Substitutions in a nanobody designed against an IPT/TIG domain

The target is an IPT/TIG domain-containing protein from a marine sediment metagenome.

Target sequence: MAYTEITVQSPTIAGVIPTNAAATLSDGNRFINTGREFVMITNNGTVNPVVVTIPTPQTINNLTIQDPTVSVAKDGIIKIIGPFPPSIYNNPVGGTDENEVYVEYDQATDVLISVFRV

Starting nanobody, numbered sequentially along the chain: EVQLQASGGGLVQPGGSLRLSCAASGITFSSYSTSWYRQAPGKQREVVATIYRAGGTEYQDSVEGRFTISRDMAKNTVYLQMNSLKPEDTAVYFCNAELIVRGPLDYWGQGTQVTVSS

Predicted complex (target, then binder):
Amino acid sequence: MAYTEITVQSPTIAGVIPTNAAATLSDGNRFINTGREFVMITNNGTVNPVVVTIPTPQTINNLTIQDPTVSVAKDGIIKIIGPFPPSIYNNPVGGTDENEVYVEYDQATDVLISVFRV
Amino acid sequence: EVQLQASGGGLVQPGGSLRLSCAASGITFSSYSTSWYRQAPGKQREVVATIYRAGGTEYQDSVEGRFTISRDMAKNTVYLQMNSLKPEDTAVYFCNAELIVRGPLDYWGQGTQVTVSS
């Protein structure tokens, strides 16, 4: 099991056509995060919303932080999620997938992800 | 100490049903991706069903539509409902919990025998 990497894209004044990737159910997606990134989720499914979870692997005084969840409705709805303060969302330095953020899904059929930095 | 206790195996006729249970102590299943594996004599252990940390499920092709993985958070237990059982489902079944966020760590339960014969 592993998280599939999403390349971070940068918008320009001329515009960028988003490069979308299929959301990966097993175990999710990951991207390099500096605090200036946002995620675009597109639900092209016709049956159910997708609930997106952003893990919060950091702790505050050894207390865990509740993972946020975002529901993205079916039938082509798009949501933009972020930014992601690194002190909360980044995987720890020295560990697996350090300085990256994970994105998880309760289903991934016809769900697309892209990641942008500004 | 982390312990996973698998139970619910037994002898059943073809077309019958069983429900396997995997109860955990020392971890909370909601923080883990949980899988059922099976191993038939002389074969490699194979994944049968997974429920990912965010709640998505995935099944081996040979059991899709017949088996259902689920969680009961109040009982800290993961289930495998096995319907329309076939002789080829005969194996020792194991539960596994994997933590990637703040990991990697994984834990295995003891096996429970499922035998499908006429």
């Amino acid at each position: 099991m592993a998280y599939t990497e999403i390349t971070v894209q940068s918008p320009t004044i001329a515009g960028v056509i988003p490069t979308n990737a299929a959301a990966t159910l097993s175990d999710g997606n990951r991207f390099i995060n500096t605090g200036r990134e946002f995620v675009m989720i597109t639900n092209n499914g016709t049956v159910n919303p997708v609930v997106v979870t952003i893990p919060t692997p950091q702790t505050i005084n050894n207390l865990t932080i509740q993972d946020p969840t975002v529901s993205v409705a079916k039938d082509g709805i798009i949501k933009i999620i972020g930014p992601f303060p690194p002190s909360i969302y980044n995987n720890p330095v020295g560990g697996t997938d350090e300085n990256e953020v994970y994105v998880e899904y309760d289903q991934a059929t016809d769900v697309l992800i892209s990641v942008f930095r500004v | 100490e982390v312990q996973l206790q698998a139970s619910g195996g037994g002898l059943v006729q073809p077309g019958g049903s069983l429900r396997l249970s995997c109860a955990a102590s020392g971890i909370t299943f909601s923080s883990y991706s949980t899988s059922w594996y099976r191993q038939a004599p002389g074969k490699q252990r194979e994944v049968v069903a997974t429920i990912y940390r965010a709640g998505g499920t995935e099944y081996q092709d040979s059991v899709e539509g017949r088996f259902t993985i689920s969680r009961d958070m109040a009982k800290n237990t993961v289930y495998l409902q096995m319907n329309s059982l076939k002789p080829e489902d005969t194996a020792v079944y194991f539960c596994n919990a994997e933590l990637i966020v703040r990991g990697p760590l994984d834990y295995w339960g003891q096996g429970t025998q499922v035998t499908v014969s006429s």

Every structure and binding outcome here comes from computation, not measurement.

The first step is R102->V in the binder's CDR3. If tested, it should come out far behind the starting design. The arginine hydrogen-bonds to the backbone of target T56 and packs against P57 in the same loop, whereas the valine variant cannot be placed on the target with confidence. Valine is short and has no side-chain donor, so it probably cannot hold this loop. R102 stays.

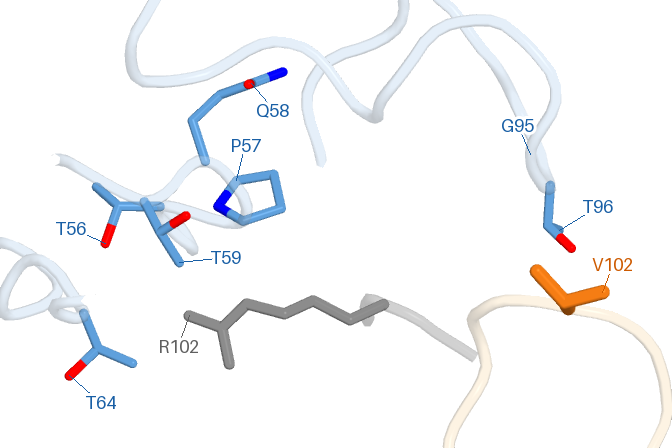
R102->V, laid onto the earlier design's pose near target T56, P57 and T64, with the old side chain gray, the new one orange and target residues blue. The close-ups each come from a single predicted structure, whose polar contacts are dashed; some don't hold up in repeat predictions, and the text doesn't count them.

When you put T57->I into the binder's CDR2, predicted affinity rises. Threonine and isoleucine both only graze target L25, so the contacts do not explain the gain. This variant becomes the working design.

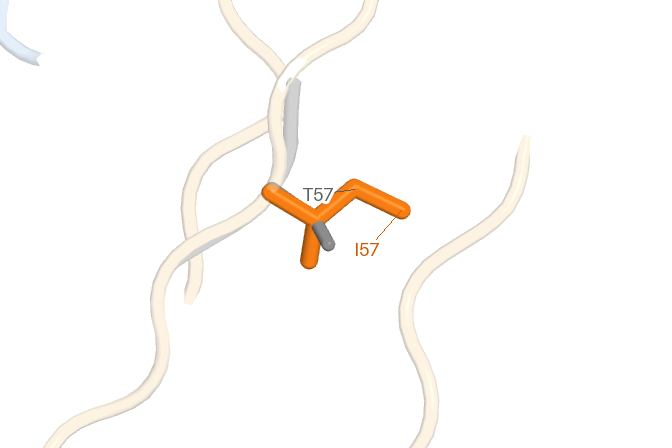
T57->I, with no target residue close enough to be drawn.

The predicted outcome of I100->R in CDR3 is a complex about as stable as before. Isoleucine packs against target M1, Y3 and Y102. Arginine keeps the packing on Y3 and gives up the rest, but hydrogen-bonds to the backbone of M1. The polar gain may offset the nonpolar loss, and the working design keeps I100.

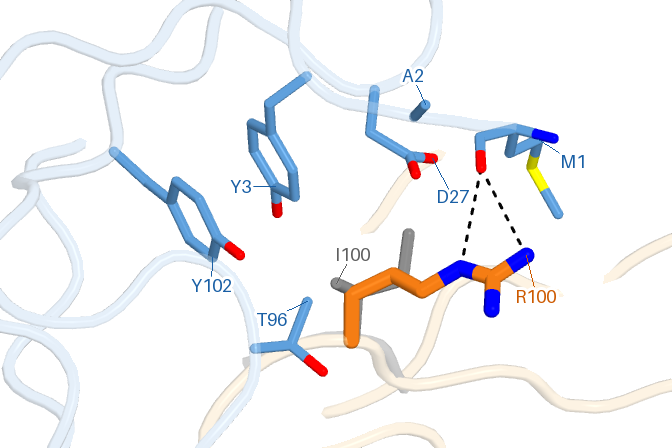
I100->R, with target M1, Y3 and Y102.

Were the binder to take on P104->D in CDR3, the expected result would be a loss of binding. Proline only brushes target T96, while aspartate forms a hydrogen bond to it. A new bond need not be a net gain: proline restrains the backbone, and freeing the loop may cost more than the bond returns. P104 is retained.

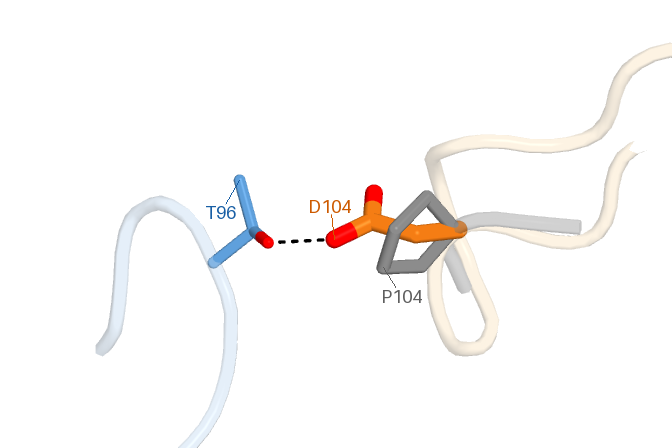
P104->D, with target T96.

Here L99->T, also in CDR3, raises predicted binding. Leucine has no consistent contact with the target, and threonine barely reaches target M1. The clearer changes are nearby, where binder I100 now packs on target T96 and binder R102 regains its hydrogen bond to the target T56 backbone. The smaller side chain may help indirectly, by letting CDR3 settle against the target. T99 joins I57 in the working design.

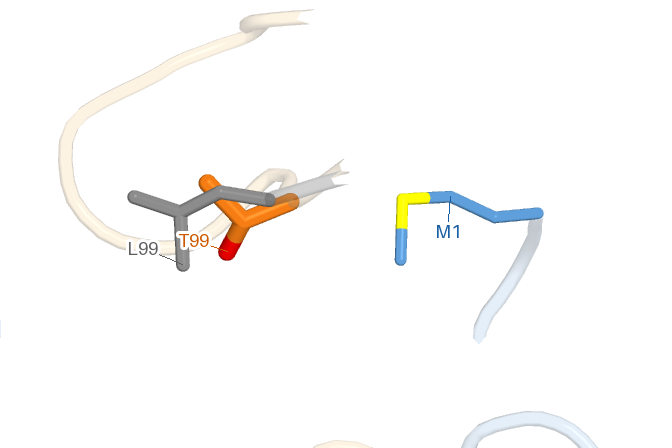
L99->T, with target M1.

When introduced into CDR1, S33->N is predicted to impair binding. Serine lies at the fringe of target M1 and D27, and asparagine makes a hydrogen bond to D27. The contacts alone do not account for the decline, though the larger amide may be harder to accommodate or to strip of water. The binder keeps S33.

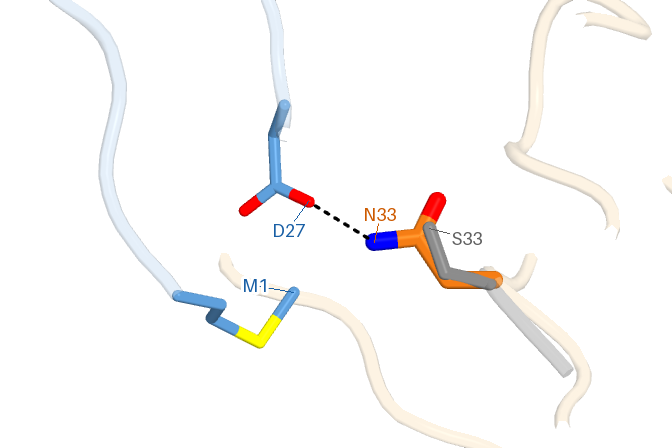
S33->N, with target M1 and D27.

If R102->S is tested, it should fall far behind the working design. The arginine now packs on target T64 as well as P57, while bonding to the T56 backbone. Serine makes no lasting contact. Packing is also lost between binder R53 and target E104, binder I100 and target T96, and binder V101 and target P55. This spread suggests that R102 steadies the interface beyond its own site, and it is kept.

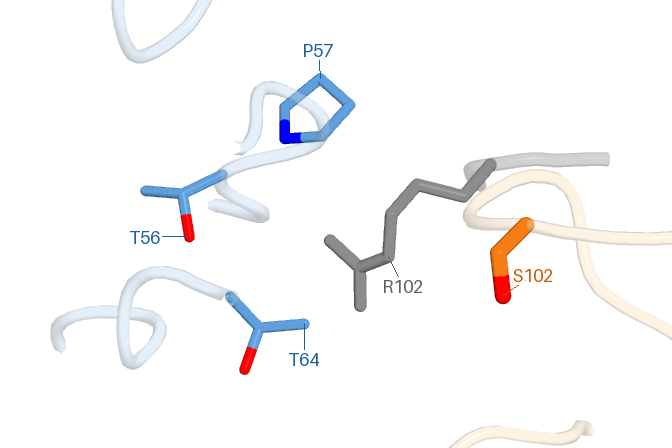
R102->S, with target T56, P57 and T64.

When you put T99->H into the binder, modelled affinity falls sharply. The faint contact with target M1 disappears, but that seems too little to explain so large a drop. Since threonine outperforms both leucine and histidine, a compact side chain may matter here for the shape of CDR3. T99 remains.

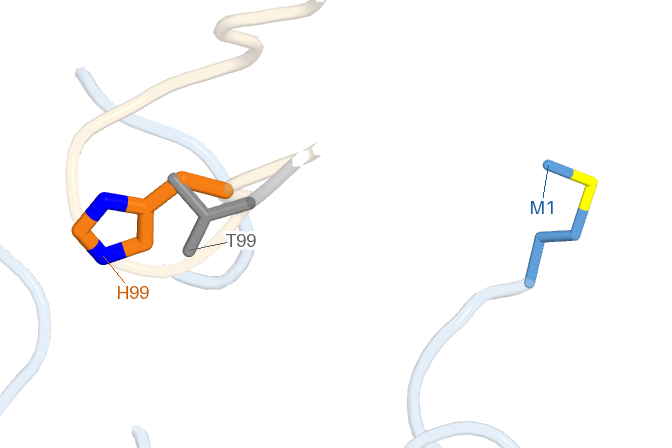
T99->H, with target M1.

The computed outcome of R102->T is a greatly destabilized complex. Threonine keeps none of the arginine's contacts with target T56, P57 and T64, and binder I100 and V101 again lose their packing on target T96 and P55, respectively. Like serine, threonine can donate a hydrogen bond, but it is apparently too short to deliver one to this loop. The substitution is discarded.

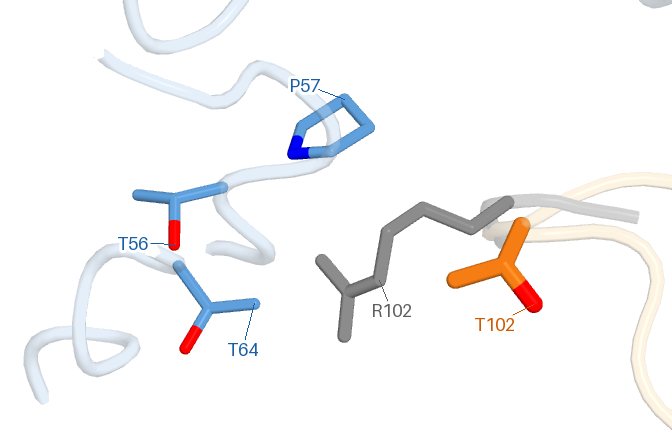
R102->T, with target T56, P57 and T64.

Were the binder to take on E98->R and I100->R together in CDR3, the predicted result would be an improvement in binding. At position 98, glutamate's packing on target M1 gives way to a glancing contact between arginine and target D27. At position 100, arginine loses isoleucine's contact with M1, keeps the packing on target Y3, T96 and Y102, and adds a salt bridge to target D97.

Both substitutions make the binder more positive near acidic target residues, which may be why the pair helps. Neither can take the credit alone: E98->R is not tried by itself, and I100->R made little difference in an earlier background. Both enter the working design.

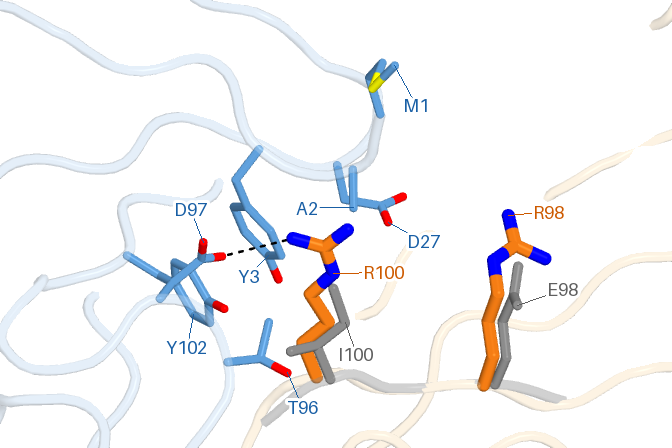
E98->R and I100->R, with target M1, Y3, D27, T96, D97 and Y102.

Here R53->Y in CDR2 lowers predicted binding drastically. The arginine forms salt bridges with target D67, in a loop, and E104, on a strand, and it packs against target P55 and E104. With tyrosine, no reliable binding pose emerges. A neutral ring offers bulk but no countercharge for these carboxylates, which is the likely difficulty. R53 stays.

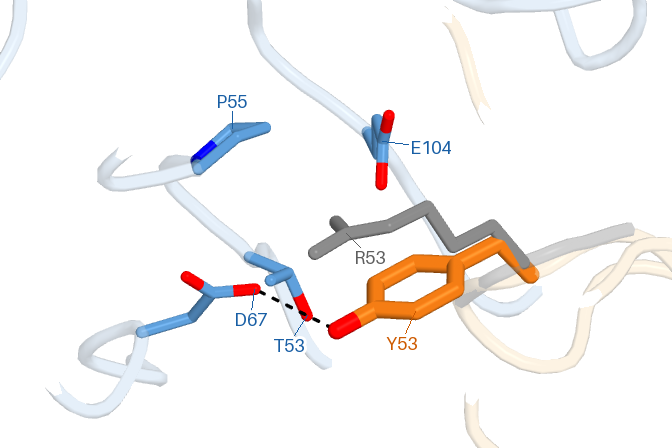
R53->Y, with target P55, D67 and E104.

When introduced into CDR2, A54->P is expected to impair binding severely. Proline packs on target E104 and Y105 just as alanine does, but binder R53 loses its packing on target P55, and binder E58 loses its packing on target L25. Proline's restricted backbone may bend CDR2 enough to displace these residues. The working design keeps A54.

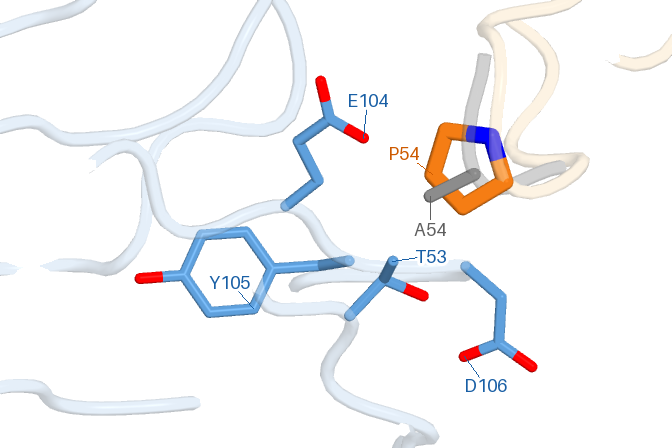
A54->P, with target E104 and Y105.

If R53->D and R98->K are tested together, they should come out far behind the working design. Binder R53 had bridged target D67 and E104, while binder R98 had only skimmed target D27, and the double variant has no dependable pose. An aspartate facing those carboxylates is the likelier cause, since like charges repel and R98->K preserves charge, but this step cannot separate the effects. Neither is carried forward.

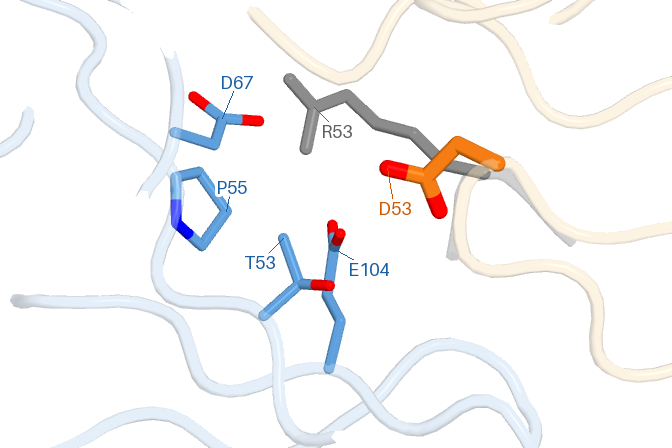
R53->D, laid onto the earlier design's pose, with target P55, D67 and E104.

When you put R102->K into the binder, predicted affinity falls. Lysine still packs on target P57 but loses the T56 backbone bond and the packing on T64. A new hydrogen bond from binder Y52 to target S26 does not make up for this. The decline is milder than with valine, serine or threonine, suggesting that length and charge recover part of arginine's role, while its broad guanidinium group supplies the rest. R102 is retained.

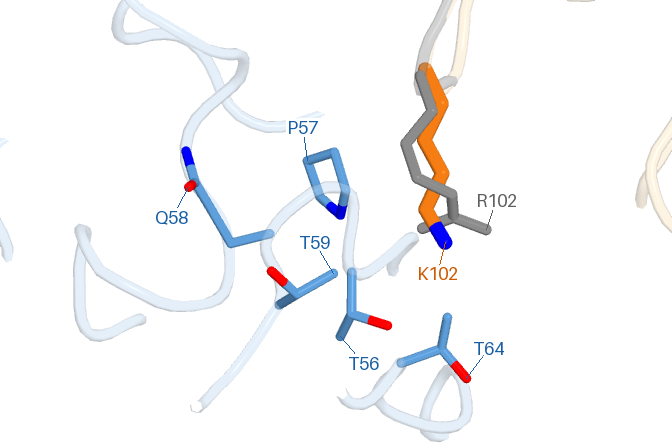
R102->K, with target T56, P57 and T64.

The modelled outcome of R53->T is a much less stable complex. Threonine hydrogen-bonds to target E104, but the salt bridges vanish and the binder shifts on the target. Binder R100 leaves target T96 and D97 to pack on target P55 and E104, binder V101 loses P55, and binder Y52 gains a hydrogen bond to target S26. The arginine at position 53 thus appears to fix the binder's orientation, and it stays.

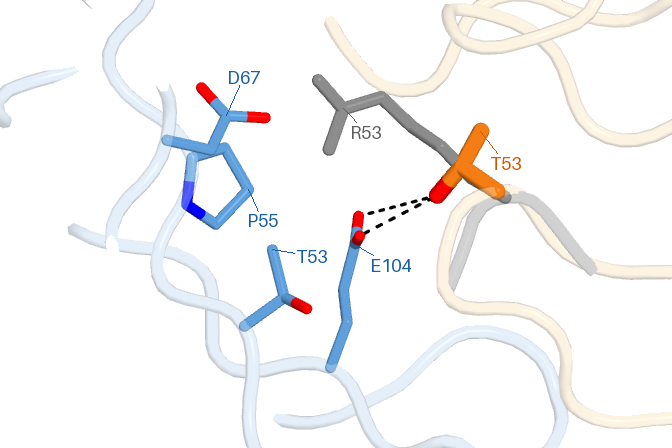
R53->T, with target P55, D67 and E104.

Were the binder to take on R100->K, the prediction is essentially no change in binding. Lysine packs on target Y3, T96 and Y102 as arginine does, but lacks the salt bridge to target D97. That bridge therefore seems dispensable, and the packing shared by isoleucine, arginine and lysine may matter more. With nothing gained, the working design keeps R100.

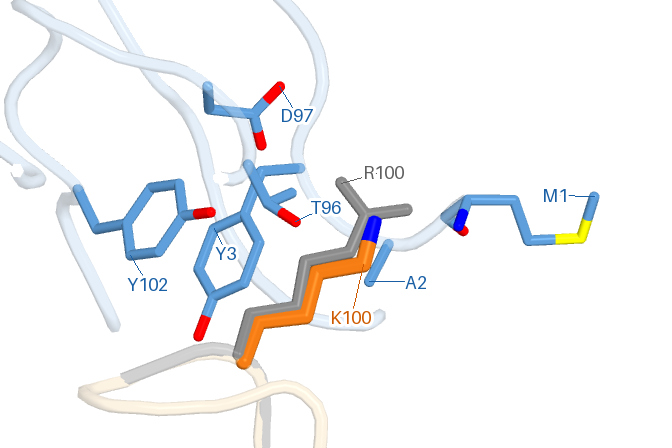
R100->K, with target Y3, T96, D97 and Y102.

Here Y52->S in CDR2 lowers computed binding. The tyrosine lies against the target loop formed by L25, S26 and D27, whereas serine only grazes target L25, D27 and Y105. Binder S33 and E58 gain hydrogen bonds to target D27 and S26, respectively, while binder R53 loses its packing on target P55. The new polar contacts seem a poor substitute for the ring's broad surface, so Y52 is kept.

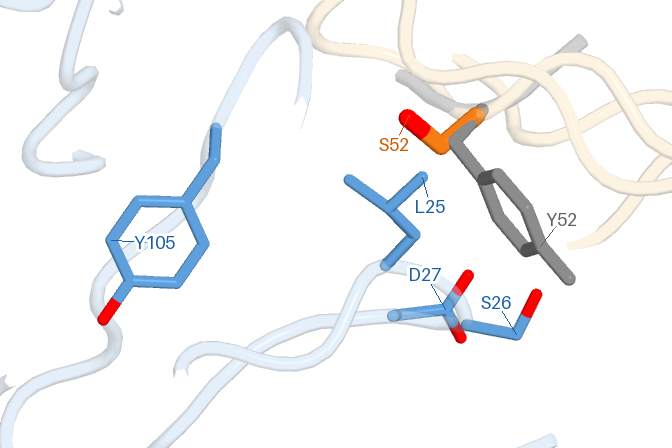
Y52->S, with target L25, S26, D27 and Y105.

When introduced into this binder, R53->N is predicted to impair binding greatly. Asparagine hydrogen-bonds to target E104 but loses the salt bridges to D67 and E104, along with the packing on P55 and E104. Binder R102 picks up a hydrogen bond to the backbone of target P57, without rescuing the variant. As with threonine, a short neutral donor apparently cannot replace a long, charged side chain. R53 remains.

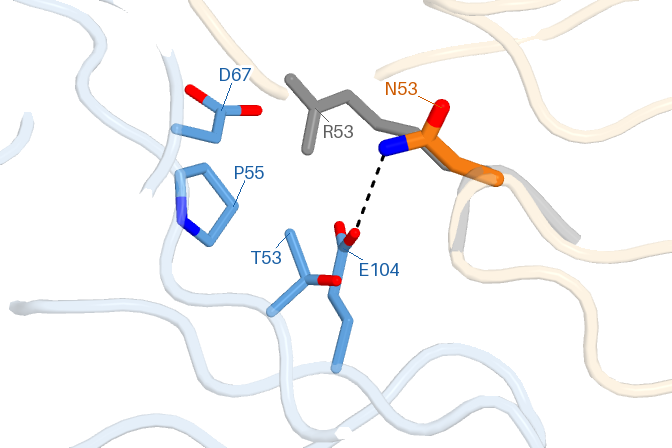
R53->N, with target P55, D67 and E104.

The best design overall carries T57->I, E98->R, L99->T and I100->R. It is predicted to bind far better than the starting nanobody, and its interface is modelled with confidence.

Final sequence: EVQLQASGGGLVQPGGSLRLSCAASGITFSSYSTSWYRQAPGKQREVVATIYRAGGIEYQDSVEGRFTISRDMAKNTVYLQMNSLKPEDTAVYFCNARTRVRGPLDYWGQGTQVTVSS

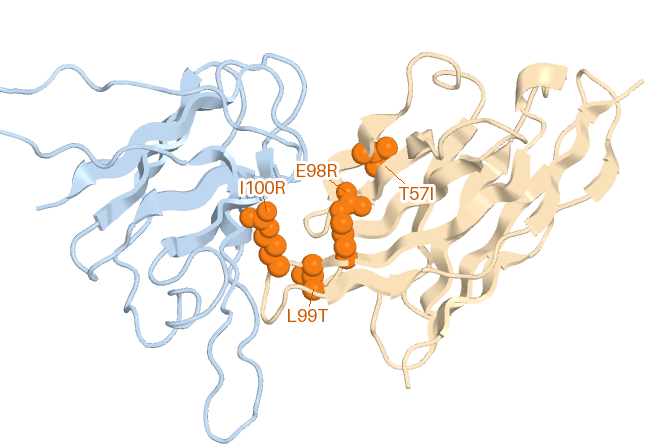
The whole final complex, with the target pale blue, the binder pale orange and the side chains that differ from the start as orange spheres.

Against this target, the predictions favor arginine at binder positions 53 and 102 above all. R53 pairs with target D67 and E104, while R102 bonds to the backbone of target T56 and packs on P57 and T64. Every replacement tried at either position lowers predicted binding, even lysine at 102.

Around these anchors, the predictions favor broad packing. Binder Y52 covers target L25 to D27, with binder E58 also resting on L25, and binder A54 fits against target E104 and Y105. Binder V101, which is never varied, packs on target P55, P57 and Y102. Position 100 suits a side chain with enough nonpolar length to lie on target Y3, T96 and Y102, and lysine serves about as well as arginine. At the margins, the favored residues are a compact threonine at 99, isoleucine at 57 for reasons the contacts leave open, and arginine at 98 as tested together with R100.

The changes to avoid are short, neutral or acidic replacements for the anchoring arginines, proline at 54, histidine at 99 and loss of the ring at 52. Nor is an added hydrogen bond enough to justify a substitution: S33->N and P104->D each make one, and each lowers predicted binding.